User: My target is a Roadblock/LAMTOR2 domain-containing protein from Nitrososphaera sp., and my binder is a nanobody.

Target: MAGKNGLCEKIGEMRNVQAVFLVHDGSIVQWKARRGVRTPSPEQMDNVVVQRHMILALARAHEGFLGKFHYNLSRYDDSDILLFDTPAGKKSMLMVMVKKPYELDGLLHEIRGALRDY

Starting nanobody: QVQLQESGGGLVQAGGSLRLSCAASGRTNNIAAMAWFRQTPGKEREFVAAIEWFTGKTLYADSVKGRLTISRGNAKNTVSLQMNVLKPDDTAVYYCAAKEDQDDDAYDYWGQGTQVTVSS

Predicted complex (target, then binder):
């Protein structure tokens, strides 16, 4: 258990989770994807990381009148992308791809639990 | 189904350099890692180097550390093996390999190989 098996390993085993990426300072430092899941190329993923960090920055800018930000959900035909802050700070981000249908509140509870233990 | 095609092999004098390339095609959007192996006649296939797909983390066999460098290539779904300060002992067929599962030790897909021959 030396590597804590990693946050992404734990989250990647959750029901309906297809892929998960942990980002620190613009770089993917851990990831897990189910066999056969489509993922962007590494170059395309670099762009995705920048774009998703922009979503988080905008959300935090709204906290002054909307209250504390918790997560972002981007919904697509077959999947959702969930986006979280991590305890490591503003330069850290967790991206989770989830195949629909699923129970959102239950999954959020599990992911936030894993993040607390991280 | 992933197909792998190696290129860049050839004949080179000791001390020289070669750059091998491997292009992946087919269902390439679930690759977890790519690697290079090599084999000389009568011996078992030997691990050379690997690179994890998204993190870029690398692993090298001790025998090649400092001389061979695996990196992502400039073209999509391509990896390269830069081979410097080549020795006759580096003579082998070099195989590109790819795996889909981060947790498995085994590689799922293999290229046909490219010959590297280092003359003294």
């Amino acid at each position: 258990m030396a590597g804590k098996n990693g946050l992404c390993e734990k989250i990647g085993e959750m029901r309906n989770v297809q892929a998960v990426f942990l980002v620190h300072d613009g770089s993917i430092v851990q990831w897990k994807a189910r066999r056969g899941v489509r993922t962007p190329s590494p170059e395309q993923m670099d762009n995705v990381v920048v774009q998703r960090h922009m979503i988080l920055a905008l959300a935090r800018a709204h906290e002054g009148f909307l209250g504390k930000f918790h997560y972002n959900l981007s919904r697509y035909d077959d999947s959702d992308i969930l986006l979280f802050d991590t305890p490591a700070g503003k330069k850290s981000m967790l991206m989770v791809m989830v195949k629909k249908p699923y129970e959102l509140d239950g999954l959020l509870h599990e992911i936030r639990g894993a993040l607390r233990d991280y | 189904q992933v197909q792998l095609q190696e290129s860049g092999g050839g004949l080179v004098q000791a001390g020289g350099s070669l750059r091998l390339s491997c292009a992946a095609s087919g269902r390439t959007n679930n690759i977890a890692a790519m690697a290079w192996f090599r084999q000389t006649p009568g011996k078992e296939r030997e691990f050379v180097a690997a690179i994890e797909w998204f993190t870029g983390k690398t692993l090298y066999a001790d025998s090649v550390k400092g001389r061979l460098t695996i990196s992502r290539g400039n073209a999509k779904n391509t990896v390269s093996l830069q081979m410097n300060v080549l020795k006759p002992d580096d003579t082998a067929v070099y195989y590109c390999a790819a795996k889909e599962d981060q947790d498995d030790d085994a590689y799922d897909y293999w290229g046909q190989g490219t010959q590297v021959t280092v003359s003294s």

How does it sit?

Reply: All structures and effects on binding here come from prediction, not laboratory measurement. Numbering is sequential along each chain, without an antibody scheme.

CDR1 follows a target loop from Gly36 to Thr39. In CDR2, Phe54 nestles among the target's Phe21, Ile28, Trp31, Thr39, Pro40, Pro42 and Met45. CDR3 forms salt bridges with the target's Lys32 and Arg35.

User: What does the first candidate, T55I/D101R, do to the nanobody?

Reply: It is predicted to be strongly deleterious. Thr55 lay against the target's Ile28 and Val29, and Asp101 grazed its Arg35. The candidate has no reliable docked position, so its contacts cannot be read. Arginine near Arg35 might be repelled, but either mutation could be responsible.

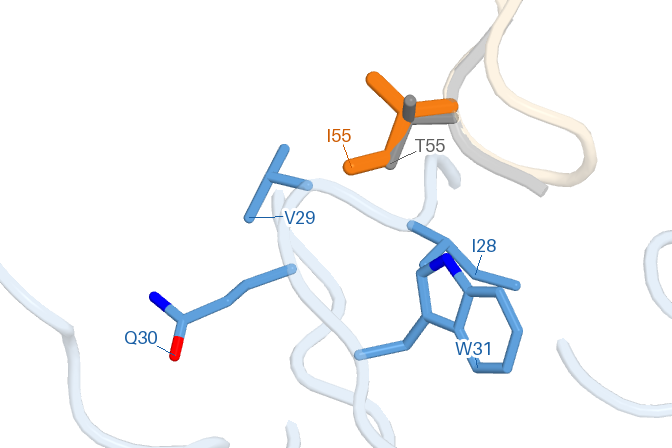
T55I beside target Ile28, Val29 and Trp31, with the old side chain gray, the new one orange and target residues blue. These views use one predicted model apiece and draw its polar contacts as dashes; the text counts only contacts that most of the models share.

User: And N30S/A32S?

Reply: This pair is predicted to be beneficial. In CDR1, position 30 trades contact with the target's Gly36 for a light touch on Val37, while position 32 stays against Trp31. The binder's Lys57 gains a hydrogen bond to the target's Val29 backbone. Small serines may let the loops settle better, though their contributions cannot be separated. This becomes the best design so far.

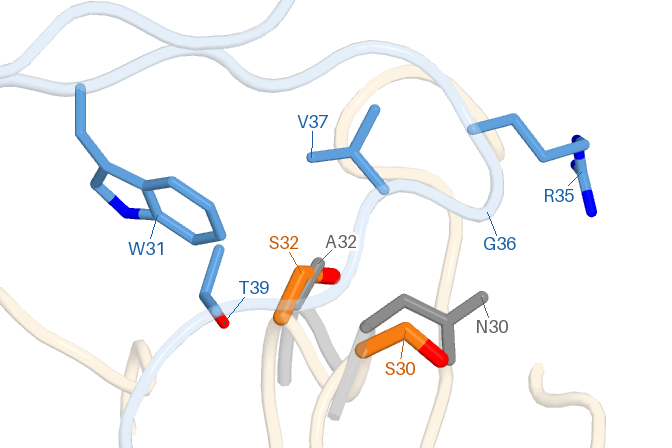
N30S/A32S with target Trp31, Gly36 and Val37.

User: What if I add E52D?

Reply: The change is predicted to be beneficial, and it carries forward too. In CDR2, Glu52 simply rested on the target's Trp31, whereas Asp52 also hydrogen-bonds to it. The shorter side chain probably places its carboxylate better for the indole NH.

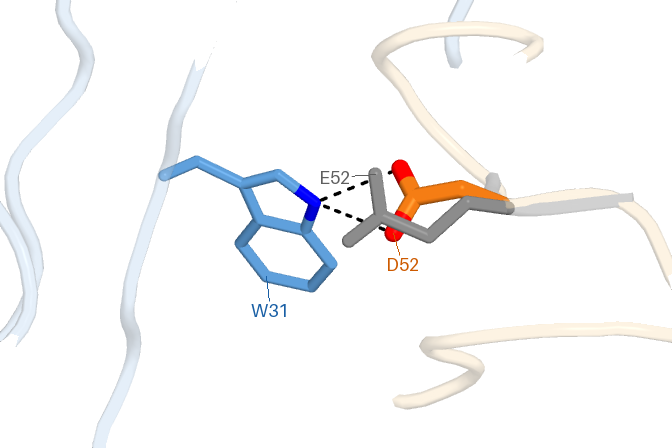
E52D next to target Trp31.

User: How about N29Q/D52S?

Reply: That is predicted to be strongly deleterious. Gln29 keeps asparagine's contact with the target's Arg38 and its backbone hydrogen bonding to Thr39. Ser52 still hydrogen-bonds to Trp31 but no longer lies against it. That lost packing may matter, though neither mutation appears alone.

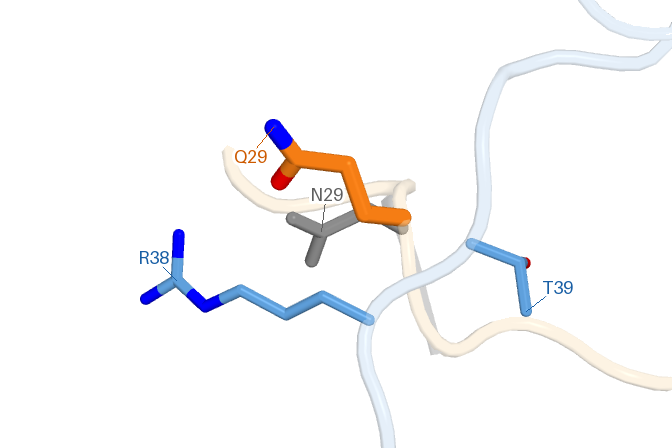
N29Q with target Arg38 and Thr39.

User: What happens with S32N/T55V?

Reply: Together they are predicted to be highly deleterious. Asn32 still meets the target's Trp31, and Val55 its Ile28 and Val29. The binder's Asp108 gains a salt bridge to Arg35, but Lys57 loses its bond to Val29. Asparagine's bulk or the missing threonine hydroxyl could be unsettling CDR2.

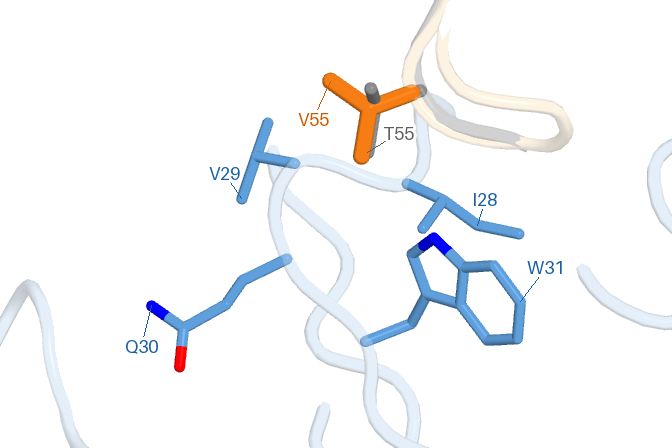
T55V beside target Ile28 and Val29.

User: And N29P/Q102L?

Reply: The pair is predicted to be strongly deleterious. Pro29, which lacks a backbone NH, gives up the target's Thr39 and Arg38 for Gly36. In CDR3, Gln102 hydrogen-bonded to the backbone of the target's Trp31 and Ala33; leucine's side chain cannot, and it meets Met1 instead. The salt bridge to Arg35 also passes from the binder's Asp101 to Asp108. Either loop's lost hydrogen bonds could account for the result.

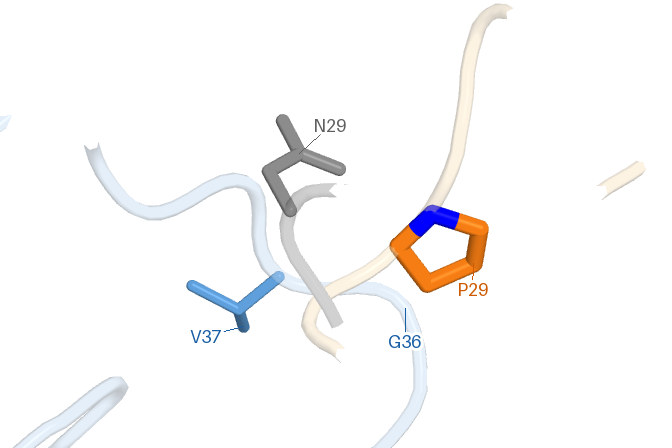
N29P near target Gly36 and Val37, with the old binder laid onto the new pose.

User: What about I31K?

Reply: It is predicted to be deleterious. Both side chains at this CDR1 position only brush the target's Trp31, and the binder's Phe54 even gains contact with Pro40. The contacts do not explain the decline; isoleucine may support the loop's shape.

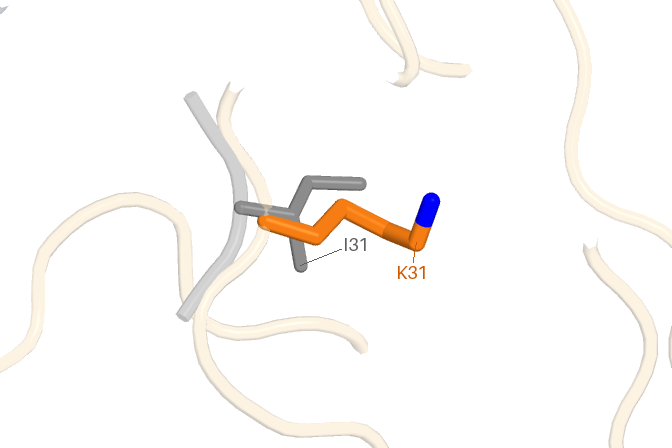
I31K, with no target residue close enough to be drawn.

User: How does F54E/D101I fare?

Reply: It is predicted to be severely deleterious, with no dependable binding pose. Phe54 filled the largely hydrophobic patch around the target's Phe21, Ile28 and Met45, where a charged glutamate would be costly to bury. Isoleucine also cannot make Asp101's salt bridge to the target's Arg35. Both are plausible causes.

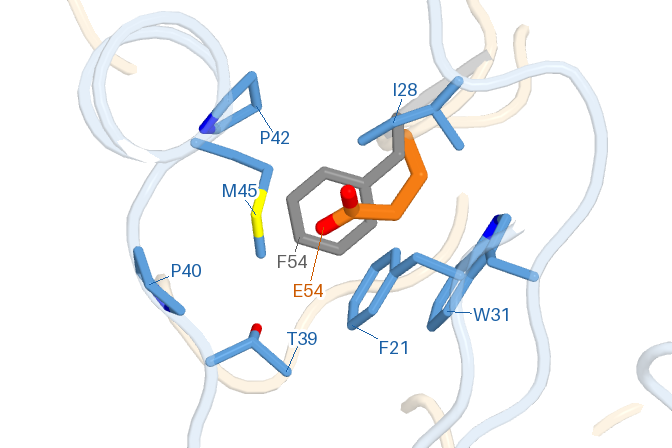
F54E among target Phe21, Ile28, Trp31 and Met45, with the variant laid onto the earlier design's pose.

User: And E100T/D103F?

Reply: This candidate is predicted to be strongly deleterious. In CDR3, neither residue at 100 touches the target consistently. Asp103 formed a salt bridge with the target's Lys32, despite sitting near the like-charged Glu9. Phe103 lies against both without pairing charges, and the binder's Gln102 slips off Lys32. The missing salt bridge is a likely contributor.

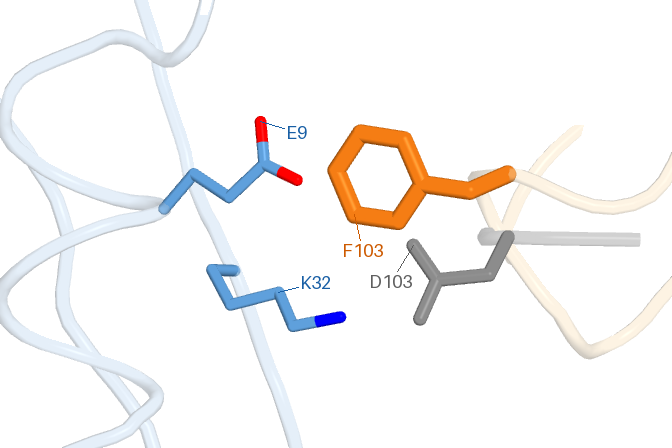
D103F with target Glu9 and Lys32.

User: What does T55H do?

Reply: It is predicted to be deleterious. His55 keeps the target's Ile28 and Val29 and reaches Trp31, yet the binder's Lys57 loses its bond to Val29. The ring may hold CDR2 slightly off this strand.

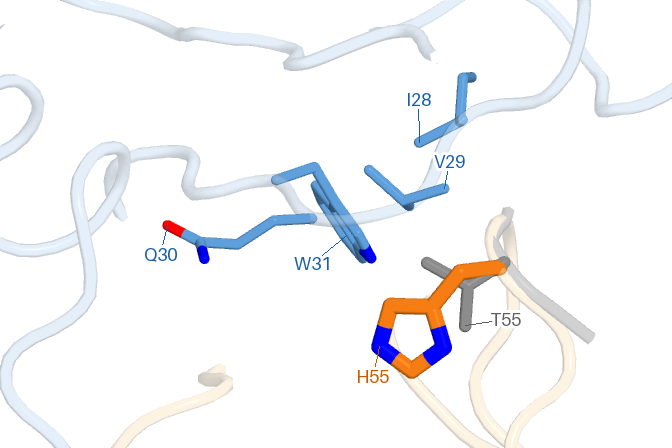
T55H with target Ile28, Val29 and Trp31.

User: And T55W?

Reply: Tryptophan is predicted to be strongly deleterious. It retains the target's Val29 but loses Ile28, and the binder's Lys57 bond disappears again. With the other substitutions here, this suggests a position suited to threonine's small size and perhaps its hydroxyl.

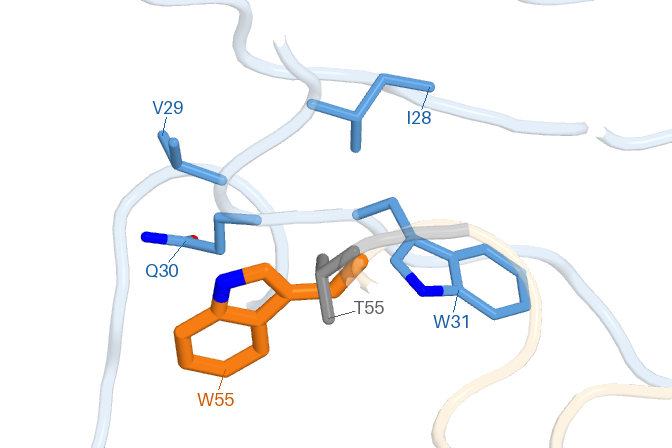
T55W beside target Ile28 and Val29.

User: What about T28F/N29I?

Reply: These mutations are predicted to be beneficial. Thr28 had no stable contact, whereas Phe28 rests on the target's Gly36 and Arg38. Ile29 gives up Arg38 and some hydrogen bonding but keeps the backbone-to-backbone bond with Thr39.

Hydrogen bonds appear from the binder's Ser30 to the Val37 backbone, its Ile31 backbone to Thr39, and its Trp53 to the Pro40 backbone. Its Arg27 also no longer sits near the like-charged Arg38. The pair seems to seat CDR1 more snugly, and this is now the best design so far.

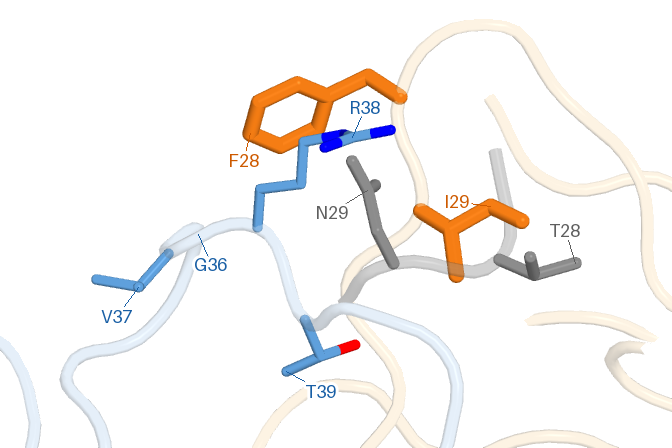
T28F/N29I along target Gly36, Val37, Arg38 and Thr39.

User: How does I31Y/D104T compare?

Reply: It is predicted to be strongly deleterious. Tyr31 loses the backbone bond to the target's Thr39 and just skims Trp31, while Thr104 forfeits the salt bridge to Arg35. The binder's Phe28 leaves Gly36, and its Ile29 and Trp53 lose their hydrogen bonds. Both a displaced CDR1 and the missing charge may contribute.

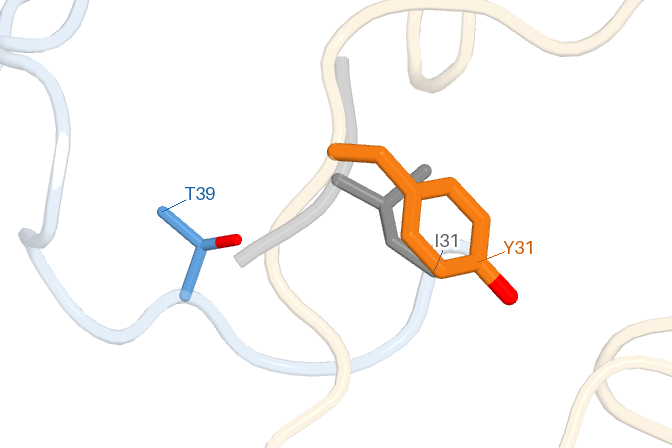
I31Y near target Thr39.

User: And Q102V?

Reply: This mutation is predicted to be highly deleterious. Valine loses glutamine's hydrogen bonds and packing along the target's Trp31, Lys32 and Ala33, touching Ala2 instead. The binder's Asp52 picks up Met1, while its Ile29 and Ile31 lose their bonds to Thr39. The glutamine amide appears to help position the whole interface.

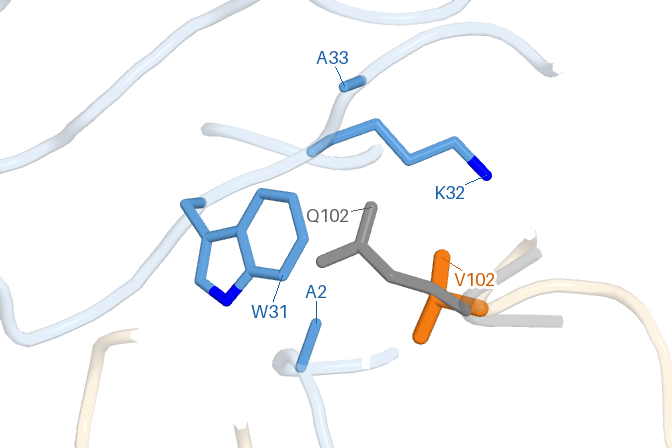
Q102V with target Ala2, Trp31, Lys32 and Ala33.

User: What happens with I31R/K57N?

Reply: The combination is predicted to be strongly deleterious. Arg31 loses the bond to the target's Thr39, only grazing it and Trp31. The shorter Asn57 no longer reaches the Val29 backbone. The binder's Phe28, Trp53 and framework Lys76 also lose contacts, suggesting broader loosening that cannot be assigned to one mutation.

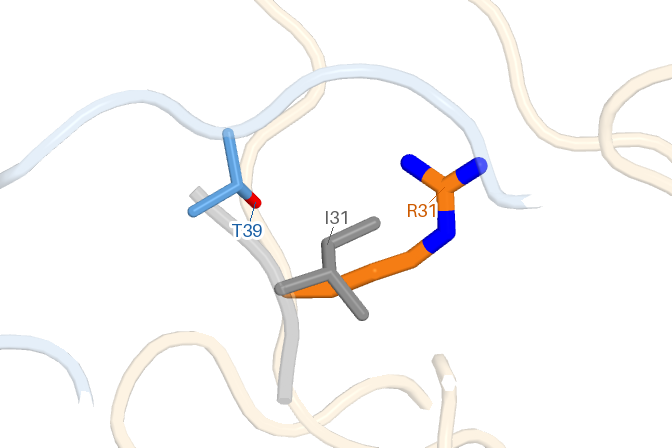
I31R near target Thr39.

User: And D103S?

Reply: It is predicted to be deleterious. Serine removes the like charge near the target's Glu9 but reduces the Lys32 salt bridge to a hydrogen bond. The binder's Trp53 gains contact with Ser41, while its Ile29 and Ile31 lose their bonds to Thr39. Pairing with Lys32 apparently outweighs the repulsion from Glu9.

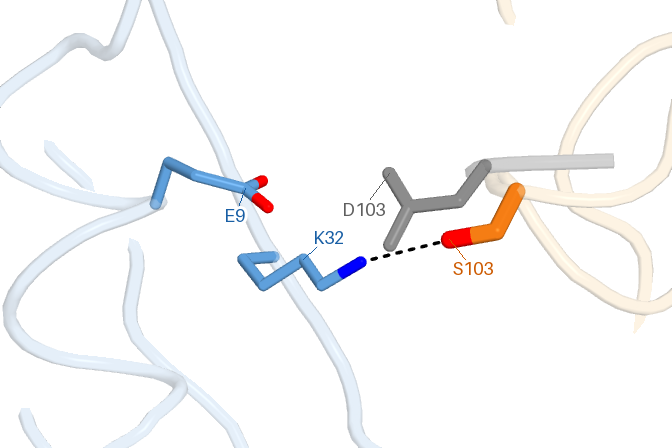
D103S with target Glu9 and Lys32.

User: Which design is best overall?

Reply: The one carrying T28F/N29I/N30S/A32S/E52D. Together these are predicted to be strongly beneficial relative to the start, with a confidently modelled interface.

Its sequence: QVQLQESGGGLVQAGGSLRLSCAASGRFISISAMAWFRQTPGKEREFVAAIDWFTGKTLYADSVKGRLTISRGNAKNTVSLQMNVLKPDDTAVYYCAAKEDQDDDAYDYWGQGTQVTVSS

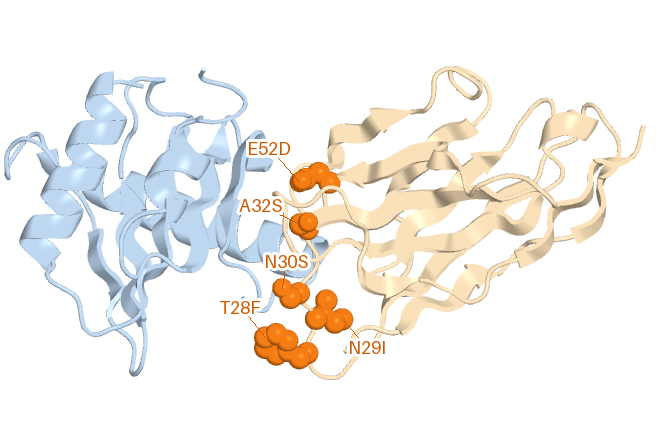
The final complex, with the target pale blue, the binder pale orange and side chains that differ from the start as orange spheres.

User: So what does this target want from a binder?

Reply: The predictions favor a CDR1 that hydrogen-bonds closely along the target's Val37 to Thr39, with aromatic Phe28 paired with Ile29, small serines at 30 and 32, and Ile31 retained.

In CDR2, they favor short, acidic Asp52 against the target's Trp31, aromatic Phe54 in the hydrophobic patch, compact Thr55, and Lys57 reaching the Val29 backbone. In CDR3, they favor Gln102's amide at the strand edge, Asp103 opposite the target's Lys32, and Asp101 and Asp104 opposite its Arg35.

Single mutations argue against rings at binder position 55, lysine at 31, valine at 102 and losing the charge at 103. Paired mutations suggest, less certainly, avoiding proline at 29, charge at 54 and removal of the acids facing the target's Arg35.